The target is a DUF1652 domain-containing protein from the Pseudomonas syringae group: MFSKPDIQRVLETAFLPSKCECVVALDETFSVKLLHPESGDIQLYVKGLSLSEVESSRSIARLVLSLREQRDLMGLMDLSMRRLA

The starting binder is a 124-residue nanobody: QVQLQESGGGLVQAGGSLRLSCTVSGRPLSDGAIGWFRQAAGKGREFVAAMRLSDGKTYHTDSVKGRFTISKDSAKNTMYLQMNSLKPEDTAVYYCAHAVVSSDDFSESQFVNWGQGTQVTVSS

Co-folded model of the target and the binder:
């Protein structure tokens, strides 16, 4: 269904205003890096996503929701770590 | 909210076998990844094995490859770690953990939900 540039464009749009860097590796996996639009801090960096996760509109929507949830949970973990320091 | 409960740990002789279980509540075993980590006394927590739930692909660290097998029973919402040919070096607390994104990135930081751990002790 989707070309690699189409996948990148969909993910970039889904995460605005965050900057999204999507890279496809030779082993048919891809990575997603989400950056805070003002600070440039990495909000999420996931490697080794299977291209099977982006074979349909439904699978892409599920991936976007999962990435958002993981970003939010990782943000909460980071705040907890700072409070313990 | 996802909750994880390990079981099946215990004392076993070198060369023996154990099967660890990780029962998941609050989410079906169809999303994300489930991994097993272990922590020996005085050491950091290290990756052992994982399953990417979107396609069932499994991963093992080199020291357990061929000896440990990860599997799931979706009807019981349970993951298993079958541990064969156990060595004293496998002695550790074993944790199961869940990552929301189904990927092959098994760094500890990607796992956002953890069980409390189960002790495995392998005597010589």
């Amino acid at each position: 269904m989707f070309s690699k540039p189409d996948i990148q464009r969909v993910l970039e749009t889904a995460f605005l205003p965050s900057k999204c860097e999507c890279v496809v590796a030779l082993d048919e996996t891809f990575s997603v890096k989400l950056l805070h639009p003002e600070s440039g801090d990495i909000q999420l960096y996931v490697k080794g996503l299977s291209l099977s996760e982006v074979e349909s509109s439904r699978s892409i929507a599920r991936l976007v929701l999962s990435l958002r949830e993981q970003r939010d949970l990782m943000g909460l973990m980071d705040l907890s770590m700072r409070r313990l320091a | 909210q996802v909750q994880l409960q390990e079981s099946g740990g215990g004392l076993v002789q070198a060369g023996g076998s154990l099967r660890l279980s990780c029962t998941v509540s609050g989410r079906p075993l169809s999303d994300g990844a489930i991994g097993w980590f272990r922590q020996a006394a005085g050491k950091g927590r290290e990756f052992v094995a994982a399953m990417r739930l979107s396609d069932g692909k499994t991963y093992h660290t080199d020291s357990v490859k061929g000896r440990f097998t990860i599997s799931k029973d979706s009807a019981k919402n349970t993951m298993y770690l079958q541990m064969n040919s156990l060595k004293p070096e496998d002695t550790a607390v074993y944790y199961c953990a869940h990552a929301v994104v189904s990927s092959d990135d098994f760094s500890e930081s990607q796992f956002v939900n953890w069980g409390q751990g189960t002790q495995v002790t392998v005597s010589s």

The site combines a strand segment, target Leu44 to Ser50, with helical residues that include Glu53, Ser66, Leu67, Glu69, Gln70, Leu73, Met74 and Met77. Initially, binder Arg27 in CDR1 forms a salt bridge with target Glu69, binder Ser54 in CDR2 hydrogen bonds to target Glu53, and CDR3 spans strand and helix. Numbering is sequential along each chain and follows no antibody scheme. All structures and outcomes come from computational prediction, and none is measured.

Next to the starting design, the R27Q variant is predicted to bind worse. Binder Arg27 pairs with target Glu69, whereas the variant has no reliable placement on the target. The lost charge pair probably matters in this background.

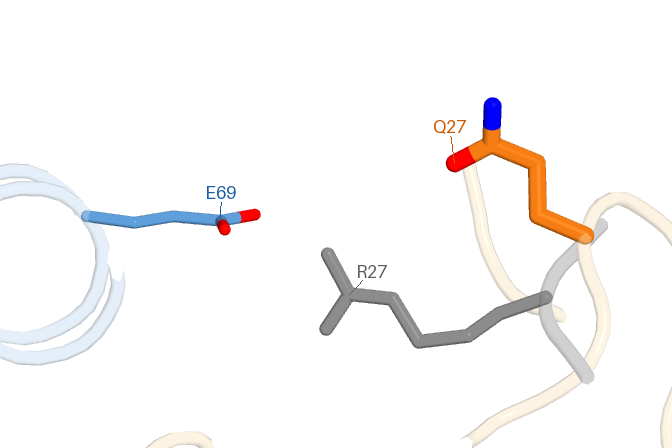
R27Q overlaid on the earlier pose, with the old side chain gray, the new one orange and target Glu69 blue. These views use one predicted model apiece and draw its polar contacts as dashes; the text counts only contacts that most of the models share.

With S103R, modelled binding is weaker. Binder Ser103 rests against target Leu49, and with arginine the complex becomes uncertain. A long, charged side chain may fit poorly this close to the strand.

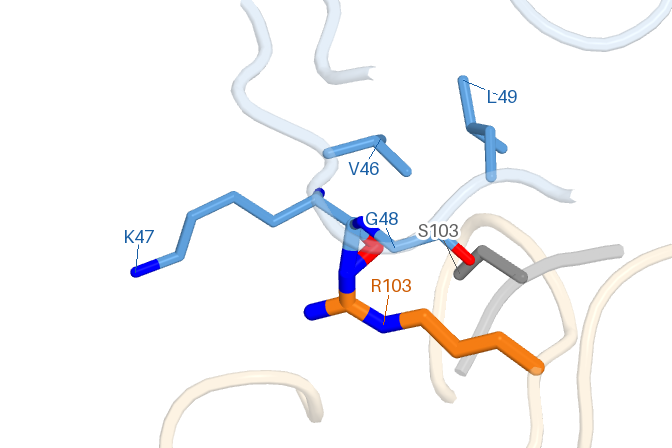
S103R beside target Val46, Lys47, Gly48 and Leu49.

The predicted outcome of D105Q is a loss of binding. Binder Asp105 lies against target Lys47, and the glutamine variant cannot be positioned with confidence. This suggests that a negative charge is useful beside the lysine.

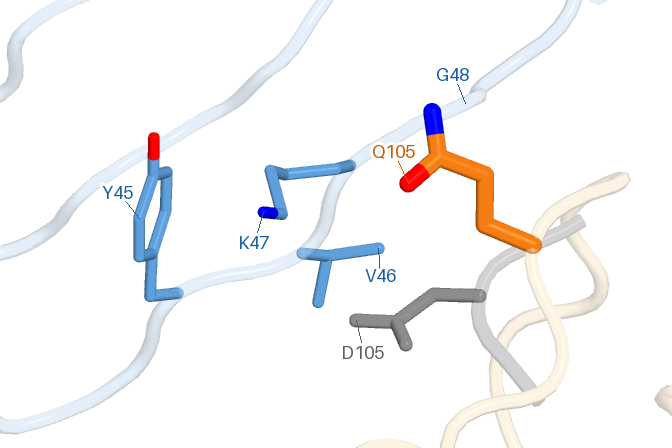
D105Q with target Tyr45 through Gly48.

Compared with the starting sequence, D55L is predicted to bind better, and it becomes the working design. Binder Asp55 has no stable target contact, and leucine only grazes target Glu53. Binder Arg52, however, gains a salt bridge to Glu53, while Asp104 loses its packing against target Gly48 and Gln110 loses a hydrogen bond to target Gln70. Removing an acid near Glu53 may matter more than adding leucine.

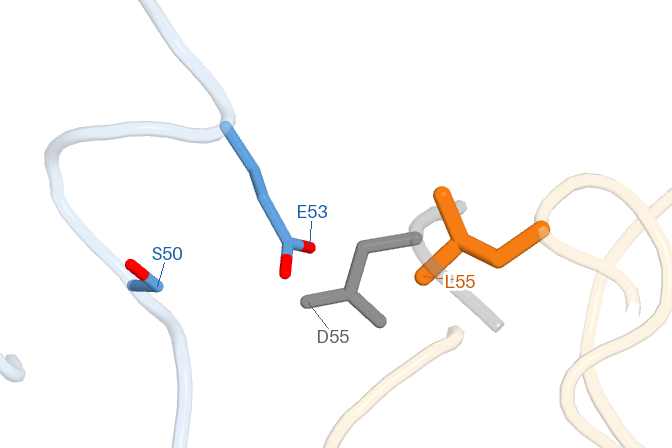
D55L near target Ser50 and Glu53.

For S102W/S103N/Q110F, computed binding improves, and all three swaps are carried forward. Binder Phe110 gives up the glutamine's hydrogen bond to the target Tyr45 backbone but settles against Leu44, Val46, Gln70 and Met74, a largely nonpolar patch suited to an aromatic ring. Binder Asn103 keeps the serine's bond to the target Lys47 backbone, adds one to that of Tyr45, and shifts its packing from Gly48 and Leu49 to Val46. Binder Trp102, like the serine before it, only brushes the strand.

Nearby, binder Arg52 gains a bond to the target Gly48 backbone, and binder Asp104 moves its backbone pairing from Gly48 to Lys47. Binder Val101 loses its backbone bond to target Gln70, and binder Asp105 its packing against Lys47. This design alone cannot apportion the gain.

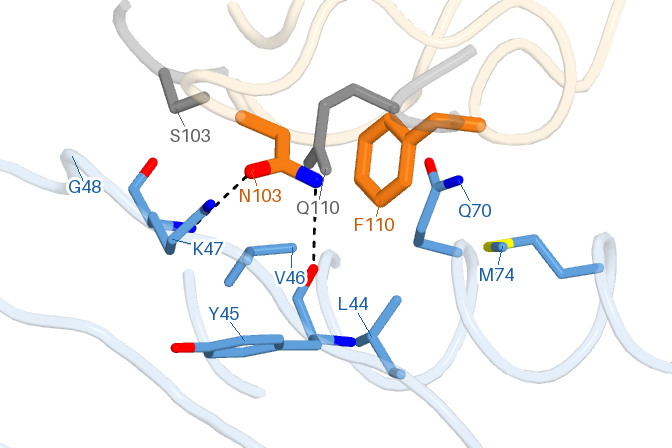
Q110F and S103N with target Leu44 through Gly48, Gln70 and Met74.

The expected outcome of V100E is a large loss of binding. Binder Val100 sits against target Ser66, Glu69 and Gln70, and the variant yields no dependable complex. Glutamate would put a negative charge beside Glu69, so repulsion is a plausible cause.

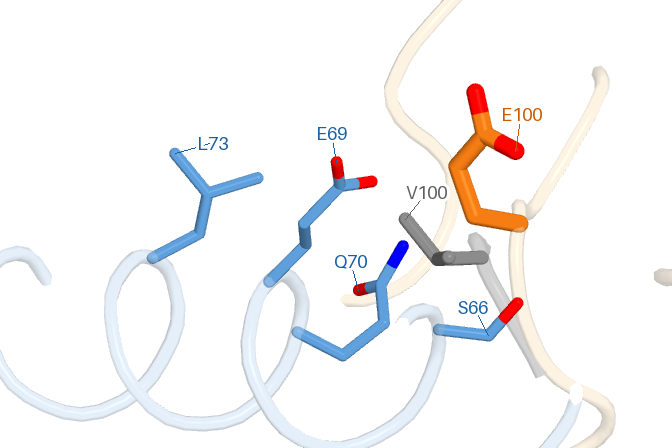
V100E with target Ser66, Glu69, Gln70 and Leu73.

Next to the working design, W102D is predicted to bind far worse. Binder Trp102 only skims target Val46 through Leu49, yet aspartate leaves the binding mode unresolved. Such light contacts do not explain so large an effect; the tryptophan may help shape the loop.

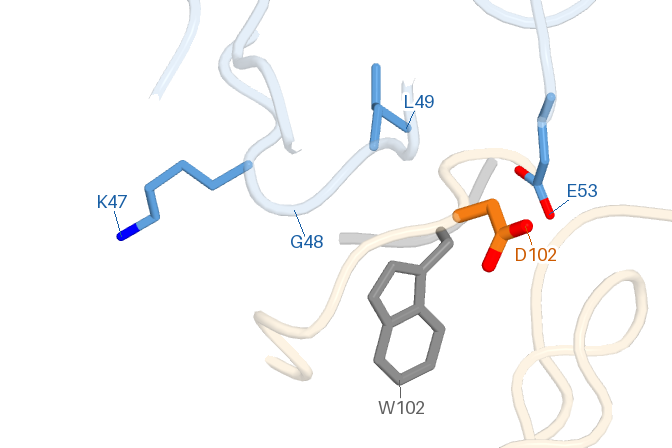
W102D overlaid on the earlier pose, near target Lys47, Gly48, Leu49 and Glu53.

With S54N/L55R/D104P, modelled binding declines. Binder Arg55 gains a salt bridge to target Glu53, but Asn54 lacks the serine's hydrogen bond to that residue. Binder Pro104, having no amide hydrogen, loses the backbone pairing with target Lys47. Binder Arg52 also loses its bond to target Gly48, although Val101 regains its bond to target Gln70. The losses appear to outweigh the gains, with no single swap isolated.

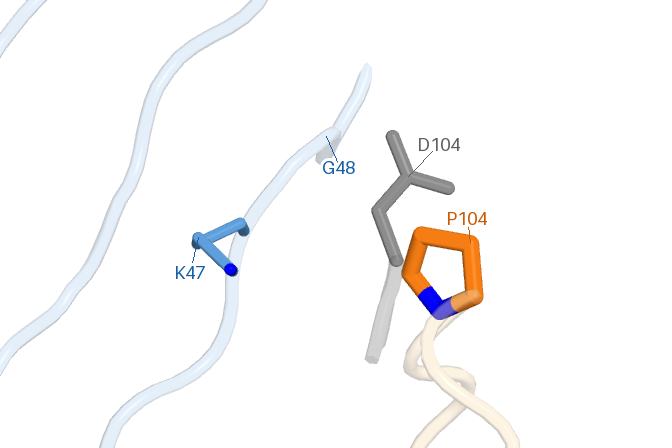
D104P beside target Lys47 and Gly48.

The predicted result of N103Q/F111I/V112N is a steep loss of binding, with no trustworthy pose. In the working design, binder Asn103 bonds to the target strand, Phe111 grazes target Met77, and Val112 lies against target Leu73, Met74 and Met77. A polar asparagine may suit that hydrophobic patch poorly, though either other swap could contribute.

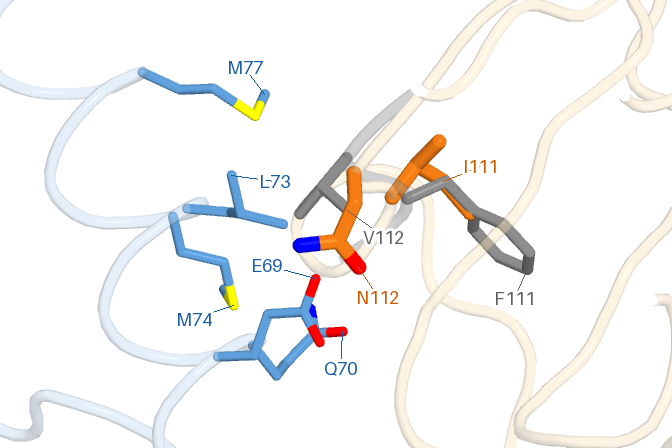
V112N and F111I overlaid on the earlier pose, with target Glu69, Gln70, Leu73, Met74 and Met77.

Against the working design, N103S is predicted to bind about equally well, so Asn103 stays. Serine retains the packing against target Val46 and the bond to the Lys47 backbone. The bond to target Tyr45 disappears, as does the contact of binder Phe110 with target Leu44, and neither seems essential. The earlier triple swap therefore probably owes more to Trp102, Phe110 or both.

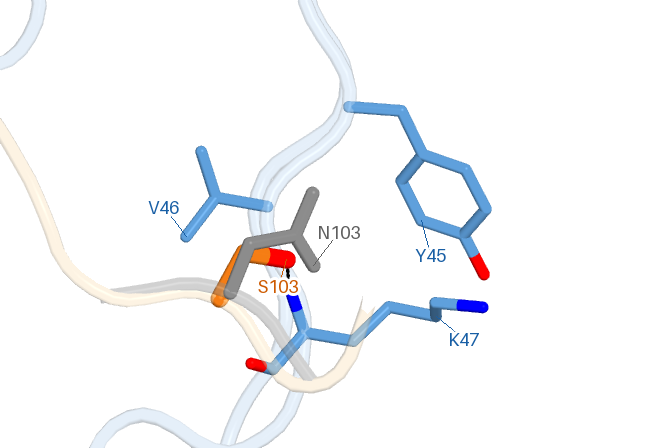
N103S with target Tyr45, Val46 and Lys47.

For L55W/V101I/D104Q/F110L, computed binding is far weaker, and the binder's placement is uncertain. Beforehand, binder Val101 fits against target Ser66, Leu67 and Gln70, Phe110 bridges strand and helix, Asp104 pairs with target Lys47, and Leu55 brushes target Glu53. Extra bulk at 101 or loss of the ring at 110 could disturb the fit, but the four effects cannot be separated.

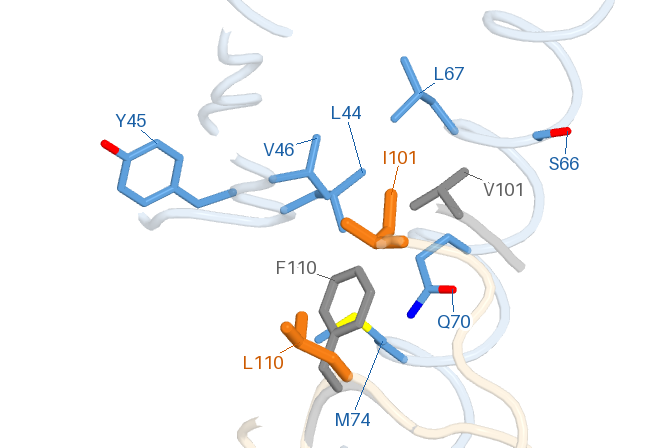
V101I and F110L overlaid on the earlier pose, with target Leu44 through Val46, Ser66, Leu67, Gln70 and Met74.

The expected outcome of R27K/N103E/D104S/S109R is a large drop in binding. The swaps alter binder Arg27, which pairs with target Glu69, the strand-binding Asn103 and Asp104, and Ser109, which lightly touches target Met74. No reliable complex emerges. Disturbed pairing along the strand is one possible cause among several.

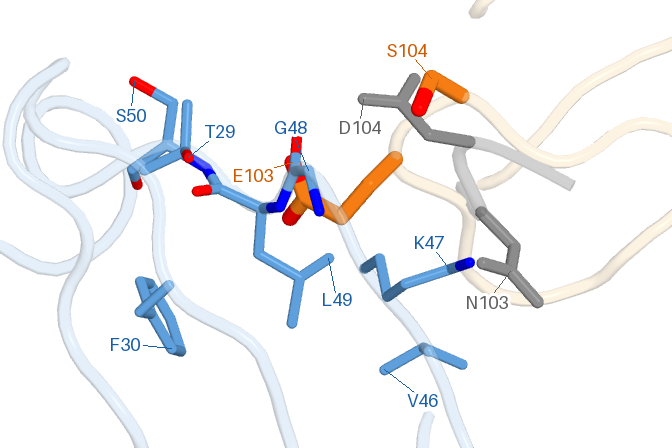
N103E and D104S overlaid on the earlier pose, with target Thr29, Phe30 and Val46 through Ser50.

Relative to the working design, R52K is predicted to bind better, and it is kept. Like arginine, binder Lys52 bonds to the target Gly48 backbone and forms a salt bridge with Glu53. Binder Asp104 loses its packing against Gly48, and the contacts do not account for the improvement.

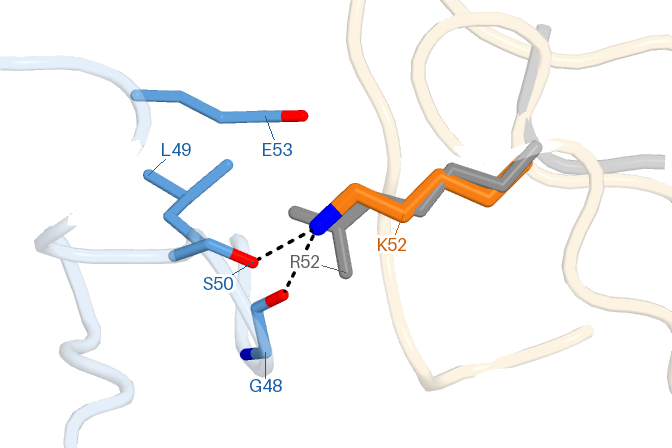
R52K with target Gly48, Leu49, Ser50 and Glu53.

With K52R/L55S/V100Y/F106L, modelled binding strengthens, giving a new working design. Binder Tyr100 keeps the valine's contacts with target Ser66, Glu69 and Gln70 and also reaches Leu73. The restored binder Arg52 makes the same bonds as lysine, Ser55 gives up the leucine's contact with target Glu53, and position 106 has no stable contact before or after. Binder Arg27 trades its salt bridge with target Glu69 for a hydrogen bond to Ser66, and binder Val112 gains packing against target Gln70. Broader coverage of the helix by tyrosine is a plausible contributor, although it is not tested alone.

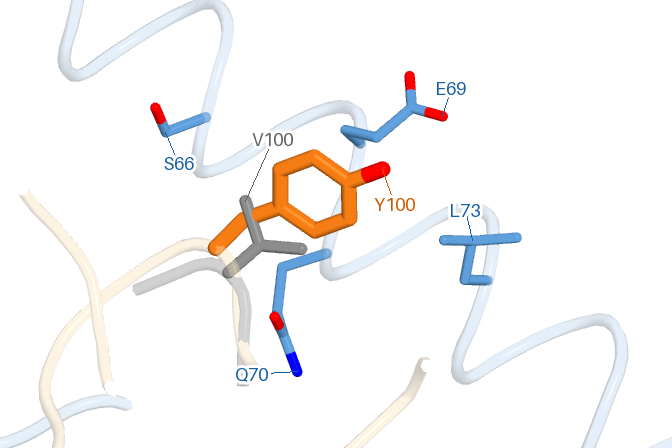
V100Y against target Ser66, Glu69, Gln70 and Leu73.

The predicted outcome of R27T is no real change in binding, and Arg27 is retained. Threonine loses the hydrogen bond to target Ser66 and makes no lasting contact of its own. The contrast with R27Q may arise because the arginine here no longer pairs with target Glu69.

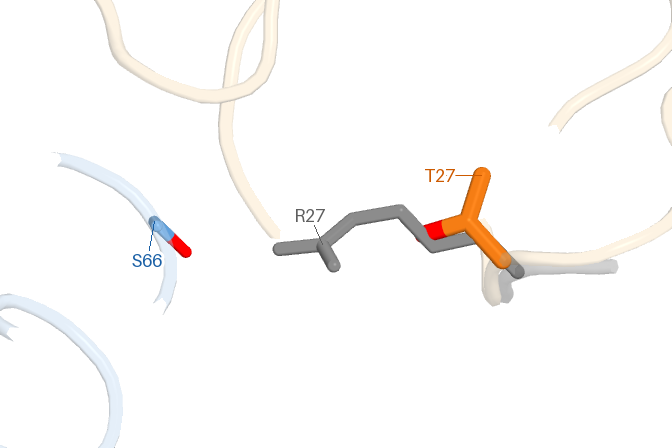
R27T near target Ser66.

Next to the working design, D105Q in this newer background is predicted to bind far worse. Binder Asp105 now forms a salt bridge with target Lys47 as well as lying against it, whereas glutamine holds no stable contact. Binder Ser54 also loses its bond to target Glu53. Both tests of this swap point to a need for the negative charge.

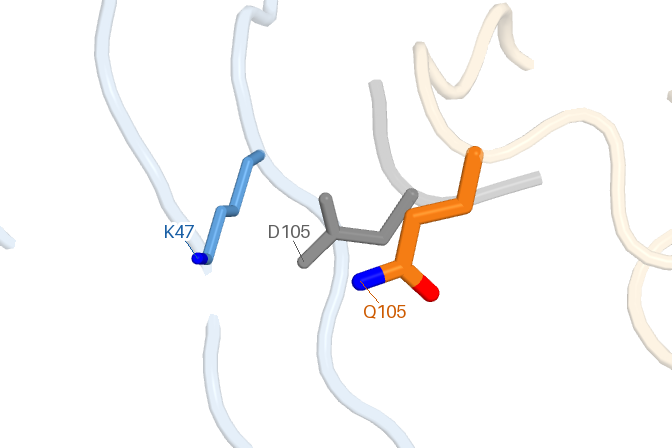
D105Q beside target Lys47.

The best design overall carries D55S/V100Y/S102W/S103N/F106L/Q110F. It is predicted to bind far better than the start, with a confidently modelled interface.

Its sequence is: QVQLQESGGGLVQAGGSLRLSCTVSGRPLSDGAIGWFRQAAGKGREFVAAMRLSSGKTYHTDSVKGRFTISKDSAKNTMYLQMNSLKPEDTAVYYCAHAYVWNDDLSESFFVNWGQGTQVTVSS

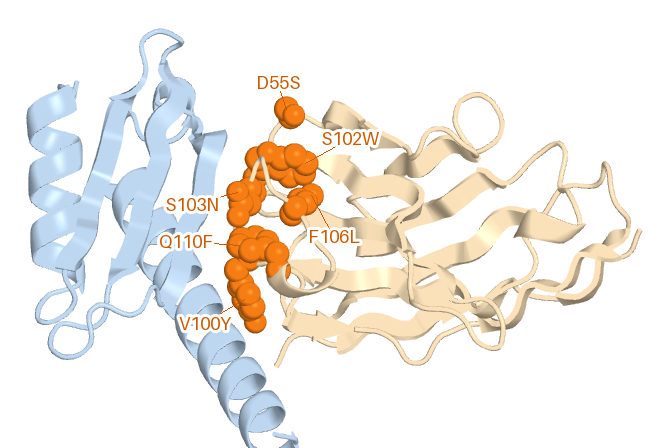
The final complex, with the target pale blue, the binder pale orange and side chains that differ from the start as orange spheres.

The predictions favor a binder whose CDR3 engages both strand and helix. Aromatic or nonpolar side chains at binder positions 100, 101, 110 and 112 cover target Val46 and the helical face from Ser66 to Met77. Along the strand, they favor asparagine or serine at 103, a backbone at 104 able to pair with target Lys47, and aspartate at 105 to meet that lysine's charge. Tryptophan is strongly preferred to aspartate at 102 despite its light contacts. In CDR2, lysine or arginine at 52 and serine at 54 complement target Glu53, while binder Arg27 appears replaceable once its salt bridge is gone.

The predictions disfavor an acid at binder position 55, 100 or 102, arginine at 103, and loss of the charge at 105. Proline at 104 and a polar residue at 112 are also suspect, though that evidence comes only from combined swaps.